Antibody Fv variants against a bacterial STAS domain-containing protein

Target, a STAS domain-containing protein from bacteria: MPIEYRKNLAVLTDNVTVEEAEGLLGWVQERPEARVDLAGCQHLHTAVLQVLMAADLRVTAWPADAELTAWLRTVLRDRQAA

Starting Fv, numbered sequentially along each chain: VH: QVQLQESGPGLVKPSETLSLTCTVSGFKIRHVLIHWVRQAPGKGLEWLGVISGRGNTYYNTPFTSRLTISVDTSKNQFSLKLSSVTAADTAVYYCARSIVLPFDHWGQGTLVTVSS VL: EIVLTQSPDFQSVTPKEKVTITCRASQSVGNSLHWYQQKPDQSPKLLIKHASTLVSGIPSRFSGSGSGTDFTLTINSLEAEDAATYYCQQGETLLSTFGQGTKLEIK

Computed backbone of the complex, before any changes:
Amino acid sequence: MPIEYRKNLAVLTDNVTVEEAEGLLGWVQERPEARVDLAGCQHLHTAVLQVLMAADLRVTAWPADAELTAWLRTVLRDRQAA
Amino acid sequence: QVQLQESGPGLVKPSETLSLTCTVSGFKIRHVLIHWVRQAPGKGLEWLGVISGRGNTYYNTPFTSRLTISVDTSKNQFSLKLSSVTAADTAVYYCARSIVLPFDHWGQGTLVTVSS
Amino acid sequence: EIVLTQSPDFQSVTPKEKVTITCRASQSVGNSLHWYQQKPDQSPKLLIKHASTLVSGIPSRFSGSGSGTDFTLTINSLEAEDAATYYCQQGETLLSTFGQGTKLEIK
Repeated sequence: MPIEYRKNLAVLTDNVTVEEAEGLLGWVQERPEARVDLAGCQHLHTAVLQVLMAADLRVTAWPADAELTAWLRTVLRDRQAA
Repeated sequence: QVQLQESGPGLVKPSETLSLTCTVSGFKIRHVLIHWVRQAPGKGLEWLGVISGRGNTYYNTPFTSRLTISVDTSKNQFSLKLSSVTAADTAVYYCARSIVLPFDHWGQGTLVTVSS
Repeated sequence: EIVLTQSPDFQSVTPKEKVTITCRASQSVGNSLHWYQQKPDQSPKLLIKHASTLVSGIPSRFSGSGSGTDFTLTINSLEAEDAATYYCQQGETLLSTFGQGTKLEIK
């Protein structure tokens, strides 16, 4: 599963596709302390990125791919505590 | 009940700053994105940039040096400022909402004319 | 940047005719391709999302198909009120882009 949901943490791994976006949205809307772990993420669809941008989530770990991390840091500000 | 409403001056002088407001109602701005799109008279749609309710932004490349999009969460208002305008910036300006993907609601648009 | 190219730019059409508009993407957008209708002096209105999903309230004569790089908007039996400009939009990248538009006029 590209997204593993824990109590207040979503773990995104491998290729996170558009089909995951609405589930993630519903999950974050009910969890004001939600956080996201991107360490295992290799790609994510823009629909998923939009959910992450709109939500006030703390990123607990960034992708291993430096180019992906640099891109994501431009749109997902990492100063937000969960 | 979902509403987006653009407002601002209809006329801006060349070299000055175009300043617009998008006021939203009928939804919470947390978990949505607001996009700005413009359309020069007789032309197509041009995407300018996007902002979250937290103020995270991303701008279309030609506009990165002139465009600022911001949000005032206490007023449910999003603002667009475009500096150093020319006649080429004459357009109808729209704000539009996305939740997961396409823009499901648009404002009515406001015409801004850049003229001396 | 993903460039979307629509065909045709303009078409004069007869009511009740089947109309086909195409949109080609410069690289794959999966099914993240959306269609909008814009009537004169109005804002765009979303018709089709995710290539083929009809938006609630949109007449069933509209349909969309395609994936990857080649997409089609079809109006099965054109009504006079369908005279408008139609735009495709890709949502594959955060930098969203629109096709140049296809204007339909009634003969």

All structures and effects on binding described here were computed by a predictive model, and none was measured at the bench.

The first mutant combined VH tyrosine 58 to arginine, VH serine 98 to glycine and VL leucine 94 to isoleucine. It scored far below the starting design, which remained the parent. VH Tyr58 in CDR-H2 and VL Leu94 in CDR-L3 had both rested on target Trp71 and Val75, with Leu94 also reaching Met53, while VH Ser98 in CDR-H3 had grazed target Gln50. The mutant could not be placed reliably on the target. A charge on that hydrophobic patch may have been costly, but the edits could not be separated.

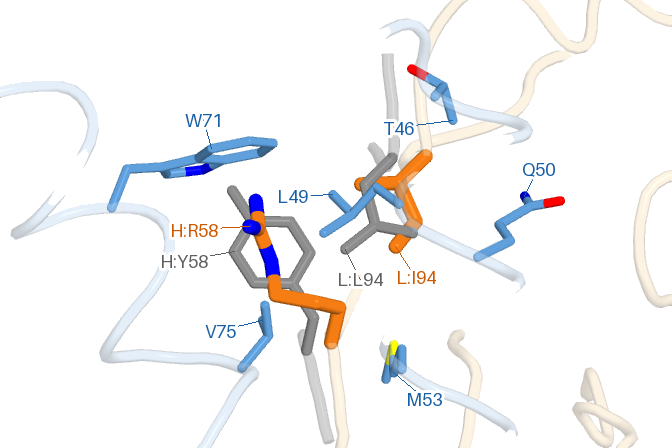
VL leucine 94 to isoleucine and VH tyrosine 58 to arginine, with old side chains gray, new ones orange and target residues, including Met53, Trp71 and Val75, blue. In every panel, a dashed line is a polar contact in that particular model; the discussion ignores those that don't recur across predictions.

The next mutant took VH leucine 33 to valine, VL serine 32 to lysine and VL glycine 91 to lysine. Predicted affinity fell steeply. In the parent, VH Leu33 in CDR-H1 lay against target Gln50, Met53 and Ala54, VL Ser32 in CDR-L1 hydrogen-bonded to target His45, and VL Gly91 sat at the edge of target His45 and Thr46. No dependable pose emerged, so crowding by the lysines and the shorter reach of valine were only possible explanations.

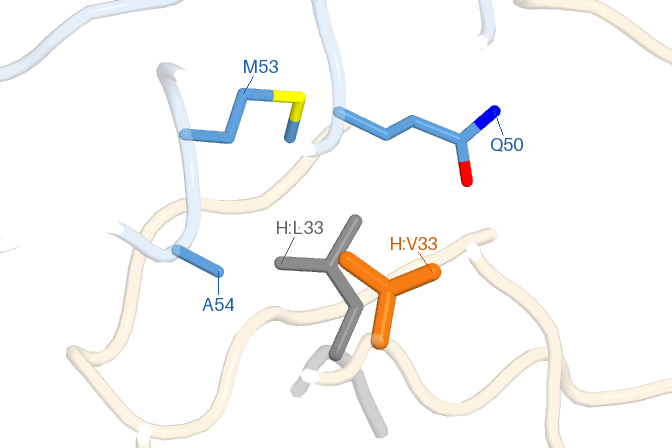
VH leucine 33 to valine, beside target Gln50, Met53 and Ala54.

With VL glycine 91 to serine, in CDR-L3, computed binding went up, and this mutant became the parent. The serine itself only brushed target Thr46, and the new contacts appeared elsewhere. VH Leu101 settled against target Thr46 and made a backbone hydrogen bond to target Gln50, which VL Leu94 now also touched. Serine is less flexible than glycine and may have steadied the neighboring loops.

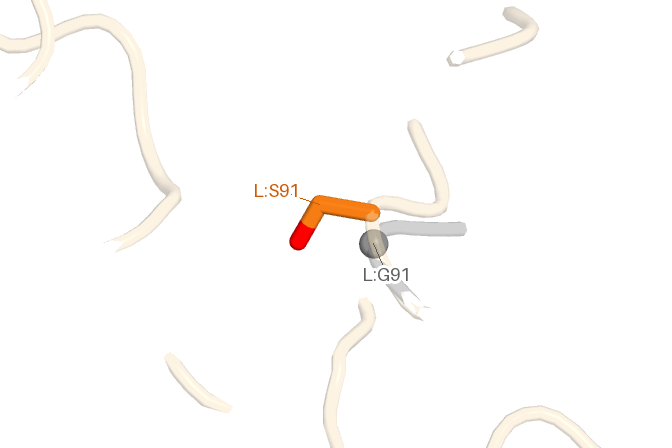
VL glycine 91 to serine, with no target residue near enough to be drawn.

VH histidine 31 to valine, in CDR-H1, scored below the parent. The histidine had spanned Val28 and Gln29 on a target helix, whereas valine reached only Gln29. VH Arg30 gained a hydrogen bond to the backbone of target Val28, and VH Arg54 no longer sat near the like charge of target Arg79, but these changes apparently did not make up for losing the ring.

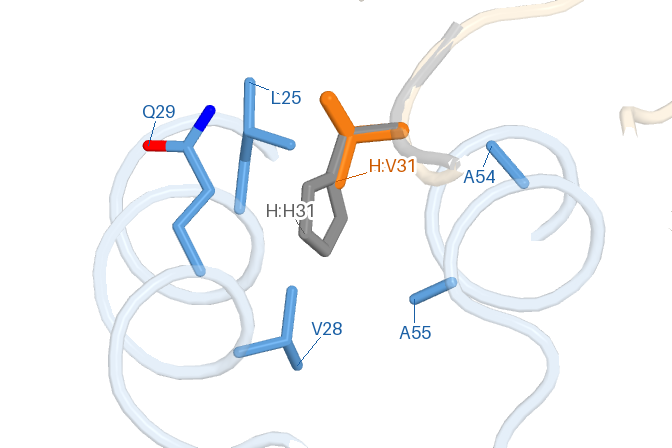
VH histidine 31 to valine, near target Val28, Gln29 and Ala55.

Changing VH valine 100 to isoleucine, in CDR-H3, raised predicted affinity, and the edit was carried forward. Valine had only skimmed target Ala21, Glu22, Leu25, Ala47 and Val51. Isoleucine, one carbon larger, packed against Ala21, Glu22, Leu25 and Val51, which suggested a better fit to this largely nonpolar helical surface. Elsewhere, VH His31 picked up target Ala55, VH Arg54 was no longer close to target Arg79, and VL Leu94 lost its packing against target Gln50.

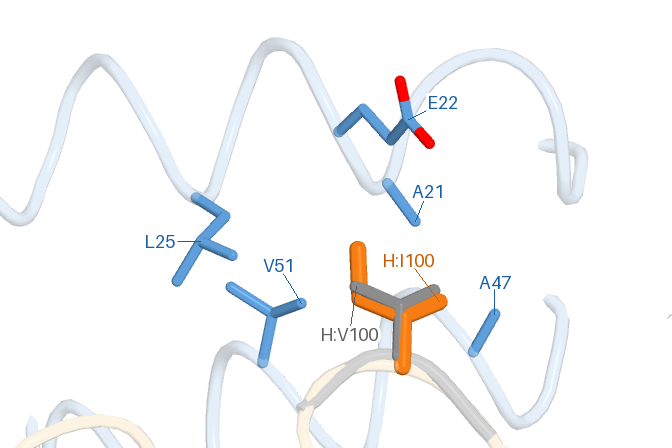
VH valine 100 to isoleucine, among target Ala21, Glu22, Leu25, Ala47 and Val51.

A mutant with VH histidine 31 to methionine, isoleucine 100 to phenylalanine and leucine 101 to tyrosine scored far below the parent. Met31 kept target Gln29 and Ala55 but not Val28, while Phe100 covered the same surface as isoleucine plus target Ala47. Tyr101 gave up the leucine's packing on target Thr46 and Ala47 and its backbone hydrogen bond to Gln50. VL Ser32 also lost its bond to target His45, although VH Asn56 gained one to target Asp56. The losses clustered at VH 101, without proving that edit responsible.

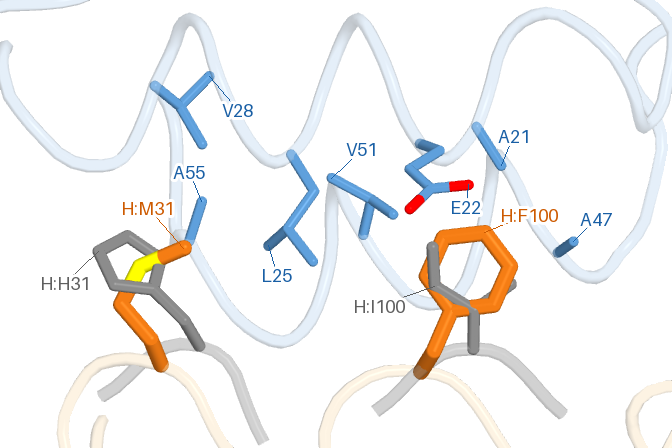
VH isoleucine 100 to phenylalanine and histidine 31 to methionine, with target Glu22, Leu25, Val28, Val51 and Ala55.

VH leucine 33 to aspartate sent computed binding sharply down. Leucine had lain against target Gln50 and Ala54, and aspartate retained only Gln50. VH Ser52 now packed against target Met53 and Ala54, and VL Leu94 gained a backbone hydrogen bond to target Thr46, while VH Asn56 lost its bond to the backbone of target Val75. The likely cost was a carboxylate shielded from water on a mostly nonpolar helix face.

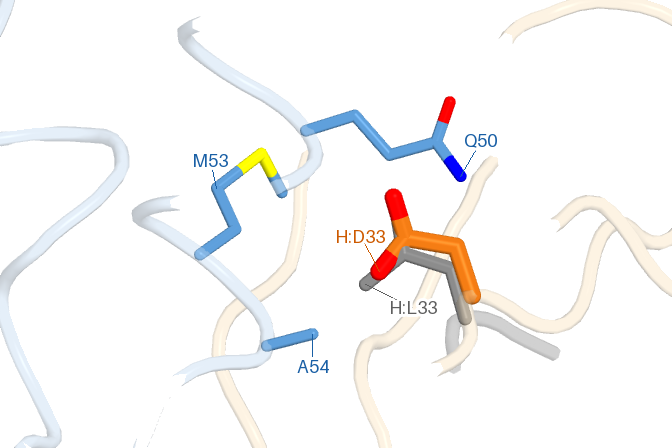
VH leucine 33 to aspartate, facing target Gln50, Met53 and Ala54.

VH glycine 55 to alanine, in CDR-H2, left predicted affinity about level, and the parent was retained. Glycine had made no consistent contact, and alanine only grazed target Arg77. Neighboring VH Asn56 moved its hydrogen bond from the backbone of target Val75 to that of Arg77, seemingly an even trade.

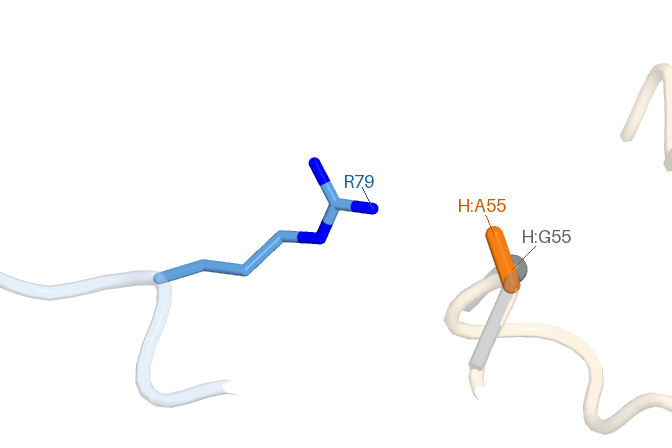
VH glycine 55 to alanine, with target Arg79.

VH serine 52 to threonine, VH asparagine 56 to glutamine and VL leucine 94 to isoleucine were then made together. The mutant scored far below the parent. In CDR-H2, Thr52 packed against target Met53, which serine had only brushed, but Gln56 lost the hydrogen bond to the backbone of target Val75 and made only glancing contacts. VL Ile94 held target Met53 and Trp71 but let go of Thr46. Each edit preserved its residue's chemical character, so length and branching probably mattered, though at which position was unclear.

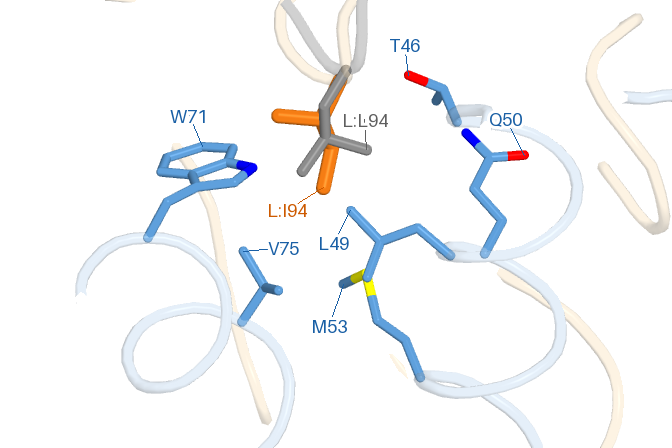
VL leucine 94 to isoleucine, near target Thr46, Met53, Trp71 and Val75.

After VL threonine 93 to aspartate, in CDR-L3, computed binding was essentially unchanged, and the edit was not kept. Both side chains made marginal contact with target Thr46, consistent with a peripheral position that could tolerate a charge. The hydrogen bond from VH Asn56 to the backbone of target Val75 disappeared here too, at no evident cost.

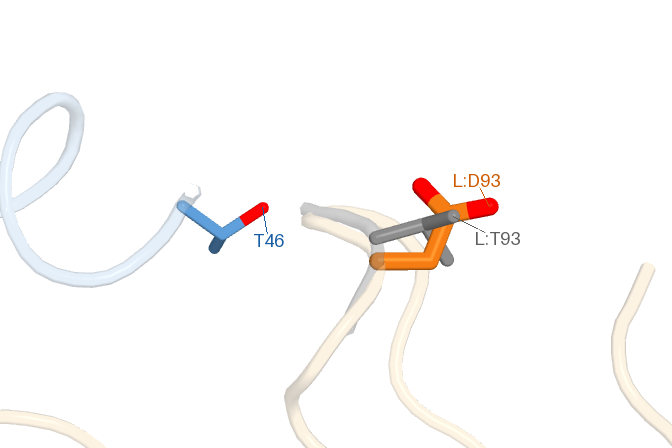
VL threonine 93 to aspartate, next to target Thr46.

Shortening VH leucine 101 to valine, in CDR-H3, made predicted affinity fall a long way. Valine preserved the packing on target Ala47 and the backbone hydrogen bond to Gln50, but no longer rested on Thr46. VH Asn56 again lost its bond to target Val75. Since that loss had been tolerated in other mutants, the shorter reach and different branching of valine were the likelier cause.

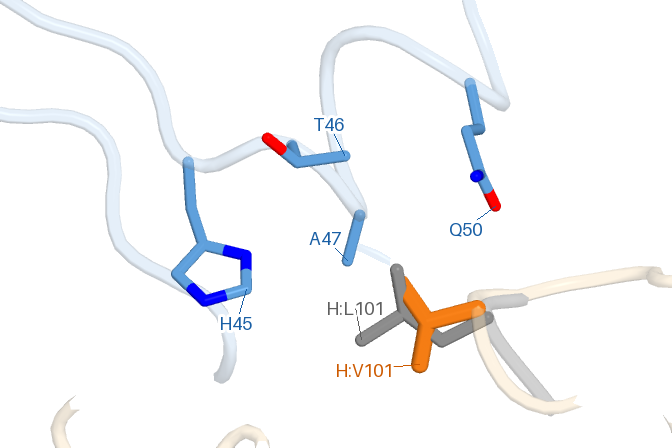
VH leucine 101 to valine, with target His45, Thr46, Ala47 and Gln50.

The next mutant combined VH arginine 54 to valine, VH glycine 55 to glutamine and VL threonine 93 to glutamine. It scored above the parent and replaced it. In CDR-H2, Val54 gave up the arginine's salt bridge with target Asp56 but still packed against that residue, and now against Arg79 too. VH Gln55 lightly touched target Arg77, as VL Gln93 did target Thr46. VH Ser52 gained packing on target Ala54, and VH Asn56 met target Met53 while switching its hydrogen bond from the Val75 backbone to that of Arg77. CDR-H2 may have seated more closely, but no single edit could be credited.

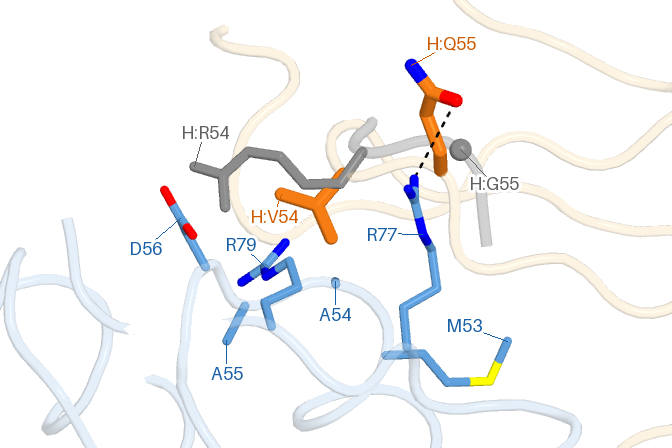
VH arginine 54 to valine and glycine 55 to glutamine, near target Met53, Ala54, Asp56, Arg77 and Arg79.

VH leucine 33 to aspartate was repeated on this parent, and computed binding again went far down. Leucine's packing on target Gln50, Met53 and Ala54 dwindled to slight contact, and VL Glu92 stopped packing against target His45. VH Val54 gained target Ala54 and Ala55, and VL Leu94 gained a backbone hydrogen bond to target Thr46. The same result in two backgrounds supported a need for nonpolar bulk at VH 33.

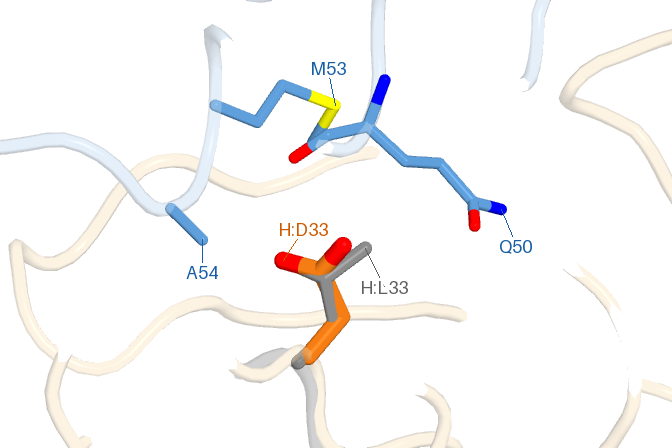
VH leucine 33 to aspartate, alongside target Gln50, Met53 and Ala54.

With VH histidine 35 to asparagine, VH leucine 101 to asparagine and VL leucine 94 to serine, predicted affinity fell heavily. In CDR-H1, Asn35 lost the histidine's faint contact with target Gln50, and VH Asn101 was left merely grazing that residue. VL Ser94 made no stable contact where leucine had covered target Thr46, Gln50, Met53, Trp71 and Val75. VL Glu92 and VH Asn56 lost contacts as well, while VL Ser91 and Leu95 gained some. Replacing both leucines with small polar residues probably stripped away much of the hydrophobic contact, though each edit's share was unknown.

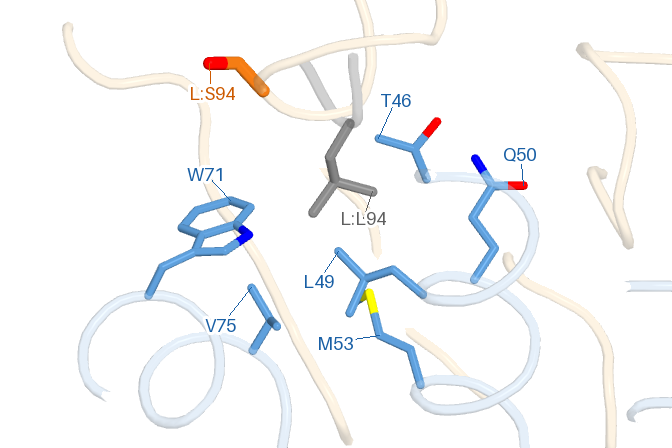
VL leucine 94 to serine, with target Thr46, Gln50, Met53, Trp71 and Val75.

VH leucine 33 to proline scored far below the parent. Of the leucine's contacts with target Gln50, Met53 and Ala54, only a light touch on Gln50 survived. VH Ser52 gained packing on target Met53, but VH His31 lost both its contact with target Val28 and its main-chain hydrogen bond with Ala54. Although nonpolar, proline is short and constrains the backbone, so it may have distorted CDR-H1 as well as leaving a gap.

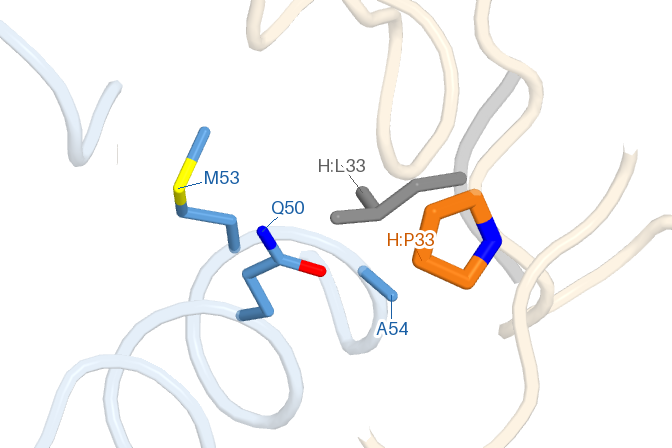
VH leucine 33 to proline, opposite target Gln50, Met53 and Ala54.

The best design carried VH Val54, Gln55 and Ile100 with VL Ser91 and Gln93. It scored far above the start, and its interface was predicted with confidence.

Best design: VH: QVQLQESGPGLVKPSETLSLTCTVSGFKIRHVLIHWVRQAPGKGLEWLGVISGVQNTYYNTPFTSRLTISVDTSKNQFSLKLSSVTAADTAVYYCARSIILPFDHWGQGTLVTVSS VL: EIVLTQSPDFQSVTPKEKVTITCRASQSVGNSLHWYQQKPDQSPKLLIKHASTLVSGIPSRFSGSGSGTDFTLTINSLEAEDAATYYCQQSEQLLSTFGQGTKLEIK

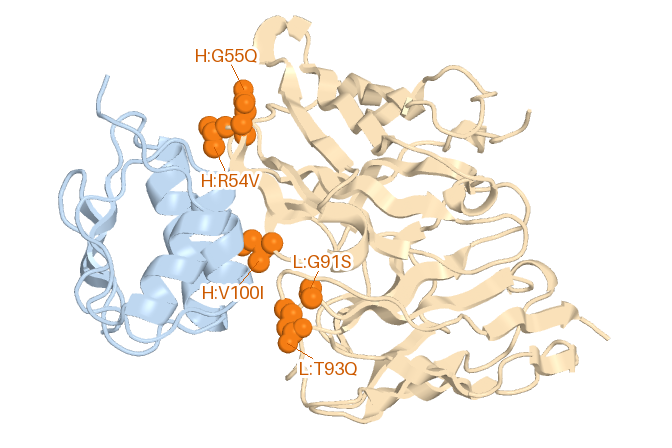
The whole final complex, with the target pale blue, the binder pale orange and side chains that differ from the start as orange spheres.

Overall, the predictions favored closely fitting aliphatic side chains against the target's helices. The clearest preferences were leucine at VH 33 on target Gln50, Met53 and Ala54, leucine at VH 101 on target Thr46 and Ala47, and isoleucine over valine at VH 100 near target Leu25 and Val51. Histidine was preferred to valine at VH 31, and serine to glycine at VL 91. VL Leu94 and the aromatic VH Tyr58 covered target Trp71 and Val75, although neither was edited alone.

Around this core, the favored model used polar side chains. VL Ser32 and Glu92 hydrogen-bonded to target His45, VH Ser52 to the backbone of target Met53, and VH Asn56 to the backbones of target Met53 and Arg77. VH 55 and VL 93 tolerated change, and the best design did without a salt bridge at VH 54. The predictions argued against aspartate or proline at VH 33, against shortening VH 101 and, less directly, against small polar residues in place of the core leucines.